Mutating a minibinder against very short patch repair endonuclease

The target is bacterial very short patch repair endonuclease.

Target sequence: MADVHTKEQRSFNMSKVRSSNTKPEVKLRKALFAERFRYSLHNKKLPGKPDIVLRKYKTIIQVNGCFWHGHEGCRYFIIPKTRTEFWTHKITGTANRDKINNKKLTDLGWKVITVWECDLKTDKFEETLLEVFEQIKNES

Starting binder sequence: DEEDEEEMEAAEEMMEEMMERVMKRSKSPSLKDAMKSAMKMALSMAKNSKDPEEVFAMFMKMHMEFMDEVDEQ

Computed backbone of the complex, before any changes:
């Protein structure tokens, strides 16, 4: 019986860390497919190598990690006190590249929907999904 | 290369800082023990990795999960 909680704790710590790096994006993609949207993945020829490309709607969906892409006002976005200049520079650089790539995509006629990882967590997922569906169908 | 080593070192320091902040907010000794165990495992996995971005993603995912656990206590 010594392993019951240890096994569950180990599974909690490691399986959630290792396997779920793509989990929010996969969850979103499955919901899109179930709503009868069709898409291609990771188009390397488009600026920013977008995660999800819906050609029928001329729409791109980018799934951004909150820390790496600098999600302002998000509880998961905290700039560390250790090596603050290093992290600020790295996050700012990513955010600037995001802006440049998004402009390139919109200049090519694409609609770009940014979805933050925190907005794909269980308590927000359905609301986010409905907003994404509406944005895909809207003409801009 | 030296740039990857600096990035890896920065990622490990960040992970320790962020996890210590989360541990201070916890009122559960068993959750704190789980966090310490997860940190040790994550650091060990980082030493076996050659990709700083993979290590960073692992650390951030762990941090997000434990933040949620503490907030729900």
């Amino acid at each position: 019986m010594a392993d019951v909680h240890t096994k569950e704790q180990r599974s909690f710590n490691m399986s959630k860390v290792r396997s779920s790096n793509t989990k929010p994006e996969v969850k979103l993609r499955k919901a899109l497919f179930a709503e009868r949207f069709r898409y291609s993945l990771h188009n390397k020829k488009l600026p920013g190598k977008p995660d999800i490309v819906l050609r029928k709607y001329k729409t791109i969906i980018q799934v951004n990690g909150c820390f790496w892409h600098g999600h302002e006002g998000c509880r998961y976005f905290i700039i560390p006190k250790t090596r603050t200049e290093f992290w600020t520079h790295k996050i700012t650089g990513t955010a600037n590249r995001d802006k440049i790539n998004n402009k390139k995509l919109t200049d090519l006629g694409w609609k770009v929907i940014t979805v933050w990882e925190c907005d794909l967590k269980t308590d927000k997922f359905e609301e986010t999904l409905l907003e994404v569906f509406e944005q895909i169908k809207n003409e801009s | 290369d030296e740039e990857d080593e600096e990035e890896m070192e920065a990622a490990e320091e960040m992970m320790e800082e962020m996890m210590e902040r989360v541990m201070k907010r916890s009122k559960s000794p068993s959750l704190k023990d789980a966090m310490k165990s997860a940190m040790k495992m994550a650091l060990s996995m980082a030493k076996n990795s050659k990709d700083p971005e993979e290590v960073f993603a692992m650390f951030m995912k762990m941090h997000m999960e434990f933040m949620d656990e503490v907030d729900e206590q």

All structures and binding effects here are model predictions, and experiments might show something different.

1. Status of Asp68→Tyr: predicted affinity diminished versus the running best, which is the starting design. In binder helix 3, Asp68 forms salt bridges with target Arg75 and Lys121 and a hydrogen bond to Tyr76. Tyrosine trades these for packing on target Pro24 and Lys121 and a hydrogen bond to the Glu117 backbone. A neutral ring is probably a poor substitute for a carboxylate between positive charges.

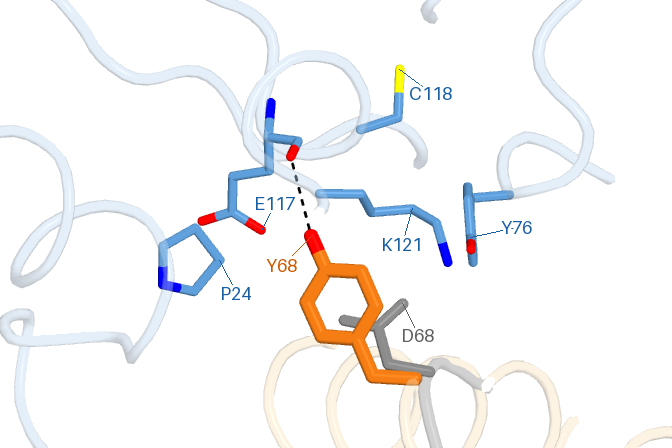
Asp68→Tyr near target Pro24, Tyr76, Glu117 and Lys121, with the old binder laid onto the new pose and, as in every close-up, the old side chain gray, the new one orange and target residues blue. These views use one predicted model apiece and draw its polar contacts as dashes; only those that persist from model to model count as bonds in the text.

2. With Met18→His in place, binding to the target is predicted to be stronger than for the running best. In helix 1, Met18 lies against target Phe67 and Ile78. Histidine instead rests on Pro80 and hydrogen-bonds to the Ile78 backbone, and the binder shifts position. A ring that can both cover the proline and meet a polar backbone group plausibly suits this spot. The mutation is carried forward.

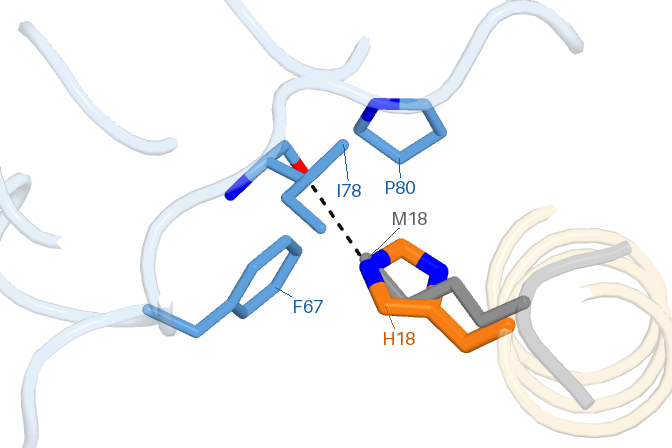
Met18→His with target Phe67, Ile78 and Pro80.

3. It would seem that Phe56→Ala leaves predicted affinity for the target about where it was. In the shifted pose, this helix 3 residue touches only target Trp68, and alanine still reaches it while binder Glu53 joins in. The phenyl ring appears dispensable, but the running best keeps Phe56.

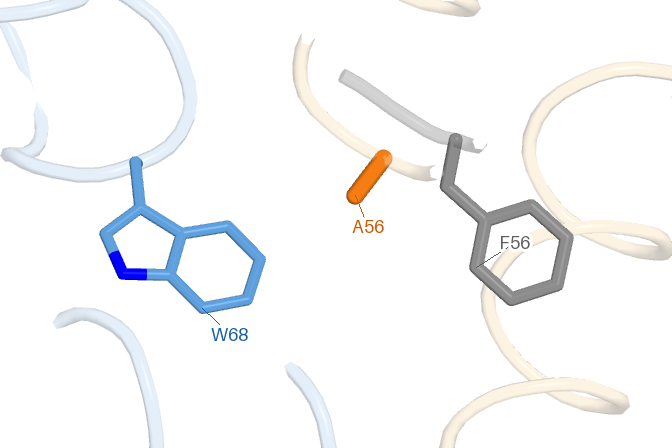
Phe56→Ala with target Trp68.

4. Status of Glu7→Pro + Met62→Asn: computed affinity diminished versus the running best. Glu7 in helix 1 leans on target Phe86, which proline only grazes. Met62 in helix 3 covers target Val17, whereas asparagine finds no lasting partner. Proline may disturb the helix and polar asparagine gives up a hydrophobic contact, so either could be responsible.

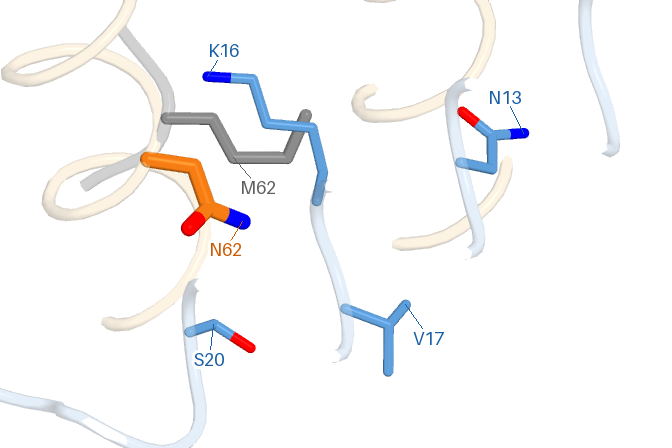
Met62→Asn with target Asn13, Lys16, Val17 and Ser20.

5. With Ala10→Lys + Ser37→Asp in place, predicted binding is far weaker than for the running best. Ala10 in helix 1 nestles against target Arg83, Phe86 and Trp87, while Ser37 in helix 2 has no regular target contact. The variant cannot be placed reliably on the target. A long, positive lysine could crowd the aromatic rings and repel Arg83, although Asp37 may also contribute.

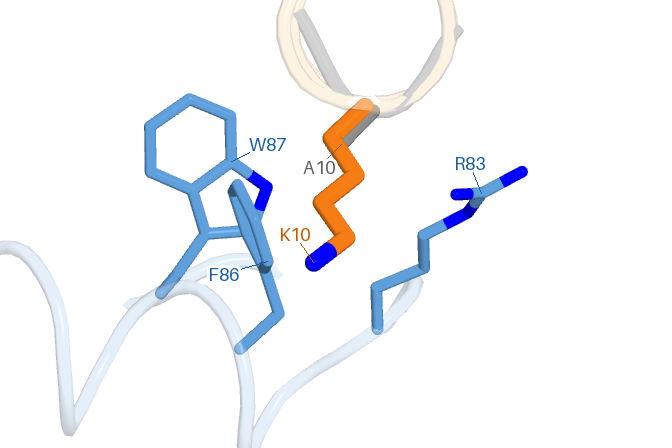
Ala10→Lys near target Arg83, Phe86 and Trp87, with the variant laid onto the earlier design's pose.

6. It would seem that Ala10→Leu + Arg21→Ser lowers predicted affinity. Leucine keeps target Arg83 and Phe86 but loses Trp87, as does the neighboring binder Ala11, and the salt bridge from binder Glu9 to target Arg83 disappears. Farther along helix 1, serine gives up Arg21's contact with target Ile78. Extra bulk at position 10 may hold the helix away, though the two effects cannot be separated.

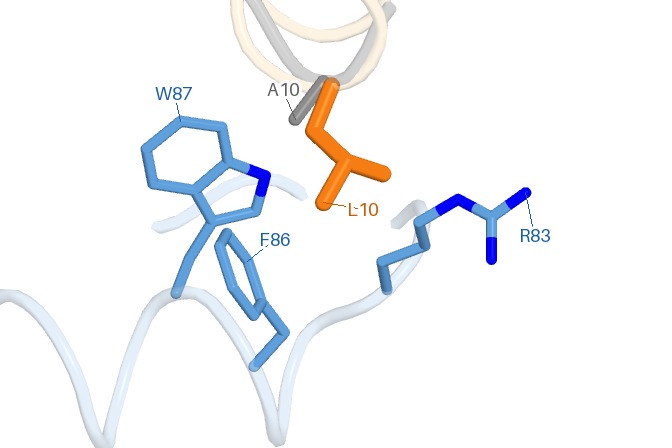
Ala10→Leu near target Arg83, Phe86 and Trp87, with the old binder laid onto the new pose.

7. Status of Met60→Val: predicted affinity sharply diminished versus the running best. Met60 extends from helix 3 onto target Phe67 and Trp68, and with valine there is no trustworthy model of the complex. Methionine's long, flexible side chain likely fits these rings in a way that short, branched valine cannot.

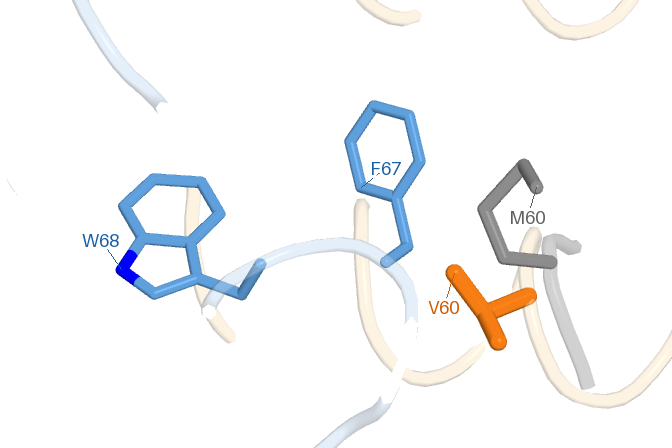
Met60→Val with target Phe67 and Trp68.

8. With Met62→Ile + Met64→Thr in place, modelled binding is weaker than for the running best. Isoleucine keeps target Val17 and adds target Met14. Binder Met64 in helix 3 spans target Tyr76, Glu117, Cys118 and Lys121, of which threonine retains only Tyr76. The binder also shifts, and its Ala11 leaves target Trp87. Lost packing may matter, but neither mutation is tested alone.

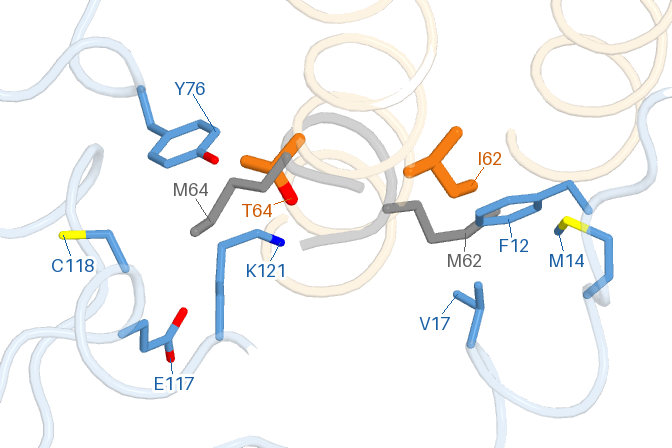
Met62→Ile + Met64→Thr with target Phe12, Met14, Val17, Tyr76, Glu117, Cys118 and Lys121.

9. It would seem that Ala38→Tyr + Met60→Ile leaves predicted affinity much lower. Tyrosine reaches from helix 2 to target Val17, where alanine has no consistent contact. Isoleucine keeps target Phe67 but loses Trp68, and binder His18 lets go of target Ile78 and Pro80. Given the valine result, another branched side chain at position 60 is the likelier cause.

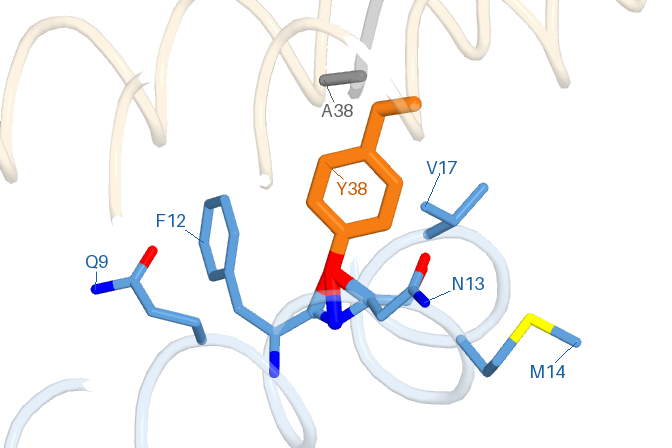
Ala38→Tyr with target Gln9, Phe12, Asn13, Met14 and Val17.

10. Status of His18→Trp + Ala38→Tyr: predicted affinity roughly retained from the running best. Tryptophan lacks histidine's backbone hydrogen bond but covers target Phe67, Ile78 and Pro80, so broader packing may compensate. Tyr38 makes no steady target contact here, and its tolerance adds to the suspicion of Ile60 in variant 9. Neither mutation is kept.

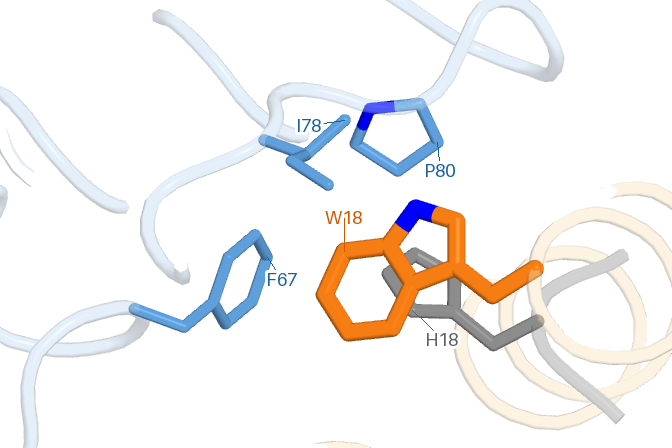
His18→Trp with target Phe67, Ile78 and Pro80.

11. With Ala10→Asp in place, binding is expected to be far weaker than for the running best. Alanine's fit against target Arg83, Phe86 and Trp87 gives way to a complex with no dependable arrangement. Despite the nearby arginine, burying a carboxylate against aromatic rings is probably costly. Together with the lysine and leucine variants, this suggests a site for something small and nonpolar.

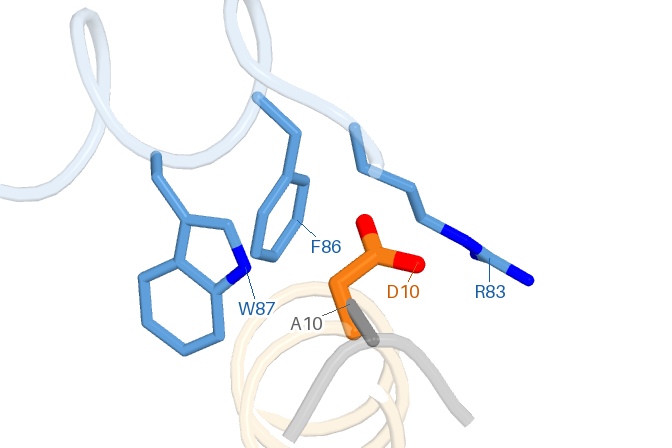
Ala10→Asp near target Arg83, Phe86 and Trp87, with the variant laid onto the earlier design's pose.

12. It would seem that Met14→Leu + Met41→Ser reduces predicted affinity. Binder Met14 in helix 1 sits among target Phe67, Trp68, Pro80 and Trp87, and leucine misses Trp68. In helix 2, Met41 contacts target Met14 and Val17, whereas serine only brushes that methionine. The pose moves, and thinner hydrophobic packing at either site could explain the decline.

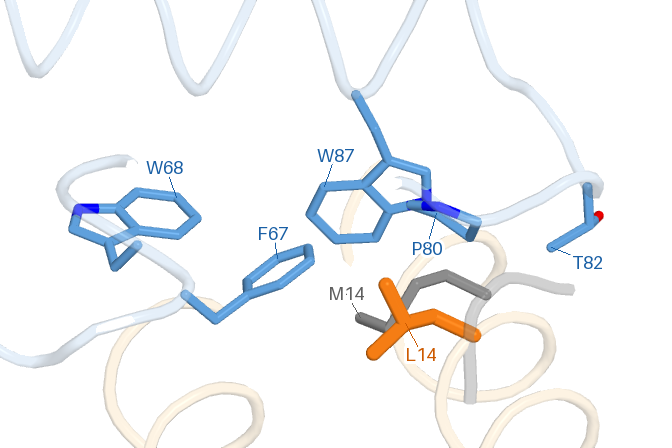
Binder Met14→Leu with target Phe67, Trp68, Pro80, Thr82 and Trp87.

13. Status of His18→Met + Met64→Lys: computed affinity greatly diminished versus the running best. Met18 loses histidine's hold on target Pro80 and the Ile78 backbone. Lys64 keeps target Tyr76 and forms a salt bridge with Glu117, but the binder shifts and its Glu65 loses a salt bridge to target Lys121. Undoing the gain of variant 2 probably accounts for some of the drop, and positive charge near Lys121 may add to it.

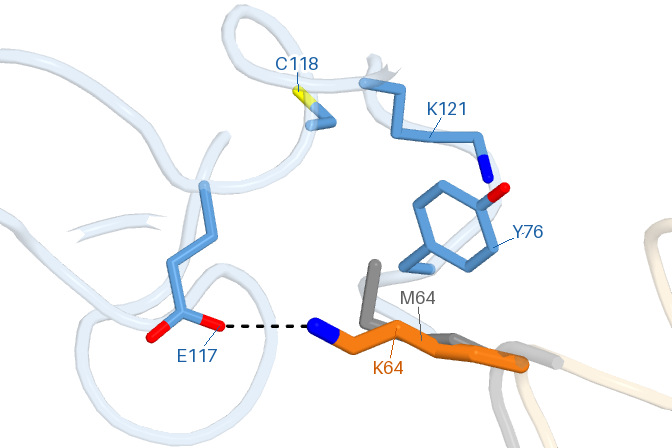
Met64→Lys with target Tyr76, Glu117, Cys118 and Lys121.

14. With Met60→Tyr + Asp68→Thr in place, predicted binding is much weaker than for the running best. Tyrosine keeps target Phe67 and hydrogen-bonds to the Cys66 backbone, but loses Trp68. Threonine hydrogen-bonds to target Tyr76 and Lys121, yet cannot replace aspartate's salt bridges to Arg75 and Lys121. The pose changes too. Both positions have already proved sensitive, so both mutations may contribute.

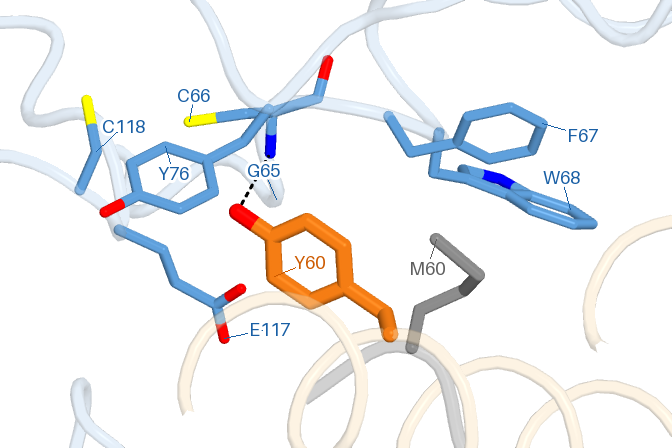
Met60→Tyr with target Cys66, Phe67, Trp68 and Tyr76.

15. It would seem that Glu7→Tyr + Met14→Val leaves modelled affinity lower. Tyrosine exchanges glutamate's contact with target Phe86 for Trp68, Trp87 and Lys90. Valine retains target Phe67, Pro80 and Trp87 but, like leucine, falls short of Trp68. Methionine's reach may be useful here, although position 14 is not changed alone.

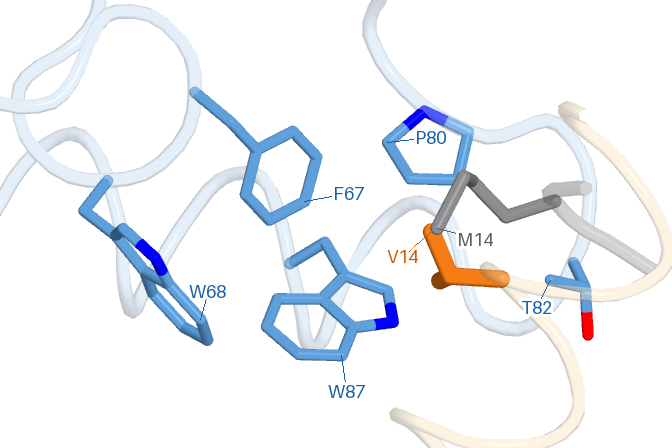
Binder Met14→Val with target Phe67, Trp68, Pro80, Thr82 and Trp87.

16. Status of Glu13→Asp + Asp71→Phe: predicted affinity steeply diminished versus the running best. In helix 1, the shorter aspartate keeps the salt bridge to target Arg83 but loses Glu13's hydrogen bond and packing with Thr82. At the end of helix 3, phenylalanine lies against target Arg75 in place of a salt bridge. Binder His18 also loses its contacts. Weakened polar anchoring on both helices is a plausible explanation.

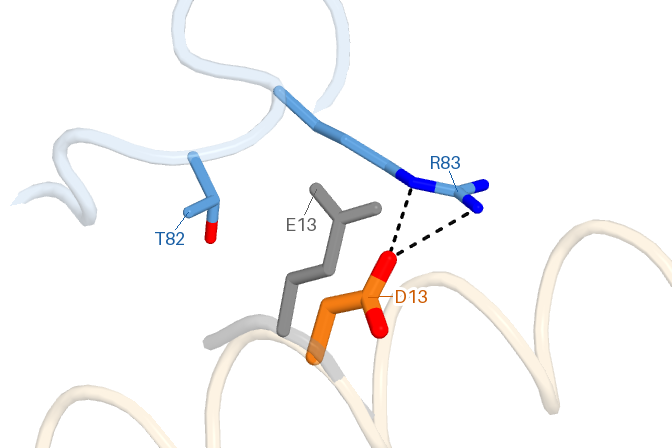
Glu13→Asp with target Thr82 and Arg83.

17. With Glu6→Phe + Met64→Thr in place, predicted binding is stronger than for the running best. Near the start of helix 1, phenylalanine preserves the backbone hydrogen bond to target Arg83 and adds packing on Arg83 and Phe86, good partners for an aromatic ring. Threonine covers less surface than Met64, but keeps target Tyr76 and hydrogen-bonds to Lys121, a bond absent in variant 8. Because Thr64 appears in both a gain and a loss, always with a partner, the credit remains uncertain. Both mutations are kept.

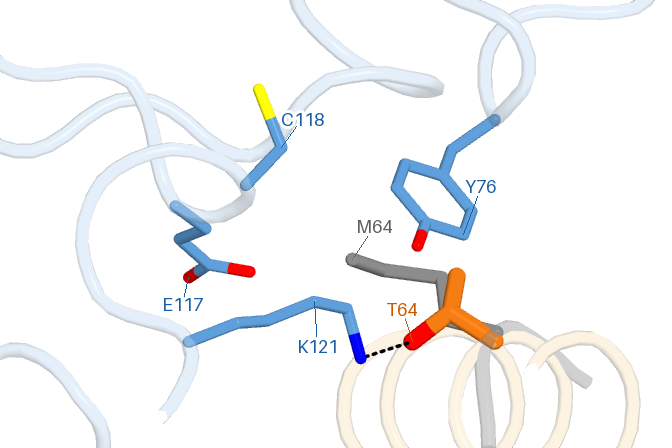
Met64→Thr with target Tyr76, Glu117, Cys118 and Lys121.

The best design overall is variant 17, carrying Glu6→Phe + Met18→His + Met64→Thr. Its interface is modelled with confidence, and it is predicted to bind far better than the starting design.

Final binder sequence: DEEDEFEMEAAEEMMEEHMERVMKRSKSPSLKDAMKSAMKMALSMAKNSKDPEEVFAMFMKMHTEFMDEVDEQ

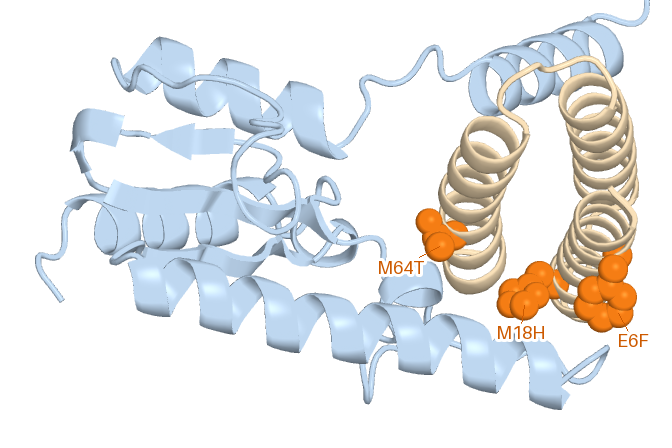
The whole final complex, with the target pale blue, the binder pale orange and side chains that differ from the start as orange spheres.

Against this target, the predictions favor nonpolar packing on Phe67, Trp68, Phe86 and Trp87, flanked by acidic side chains. On the binder, that means a small alanine at position 10, a long, flexible methionine at 60 and probably methionine at 14. Position 18 favors a ring against target Pro80, either histidine with its backbone hydrogen bond or, apparently, tryptophan. Phe6 and Thr64 are favored as a pair, while position 56 needs little bulk.

The favored charge pattern sets binder Asp68 between target Arg75 and Lys121, supported by Asp71 and Glu65, and binder Glu9 and Glu13 against target Arg83. Binder Glu17, never varied, hydrogen-bonds to the backbone of target Lys81 and Thr82. The predictions argue against charge or bulk at position 10, branched or aromatic replacements at 60, and loss of the carboxylate at 68, with the firmest evidence coming from the single mutations Ala10→Asp, Met60→Val and Asp68→Tyr.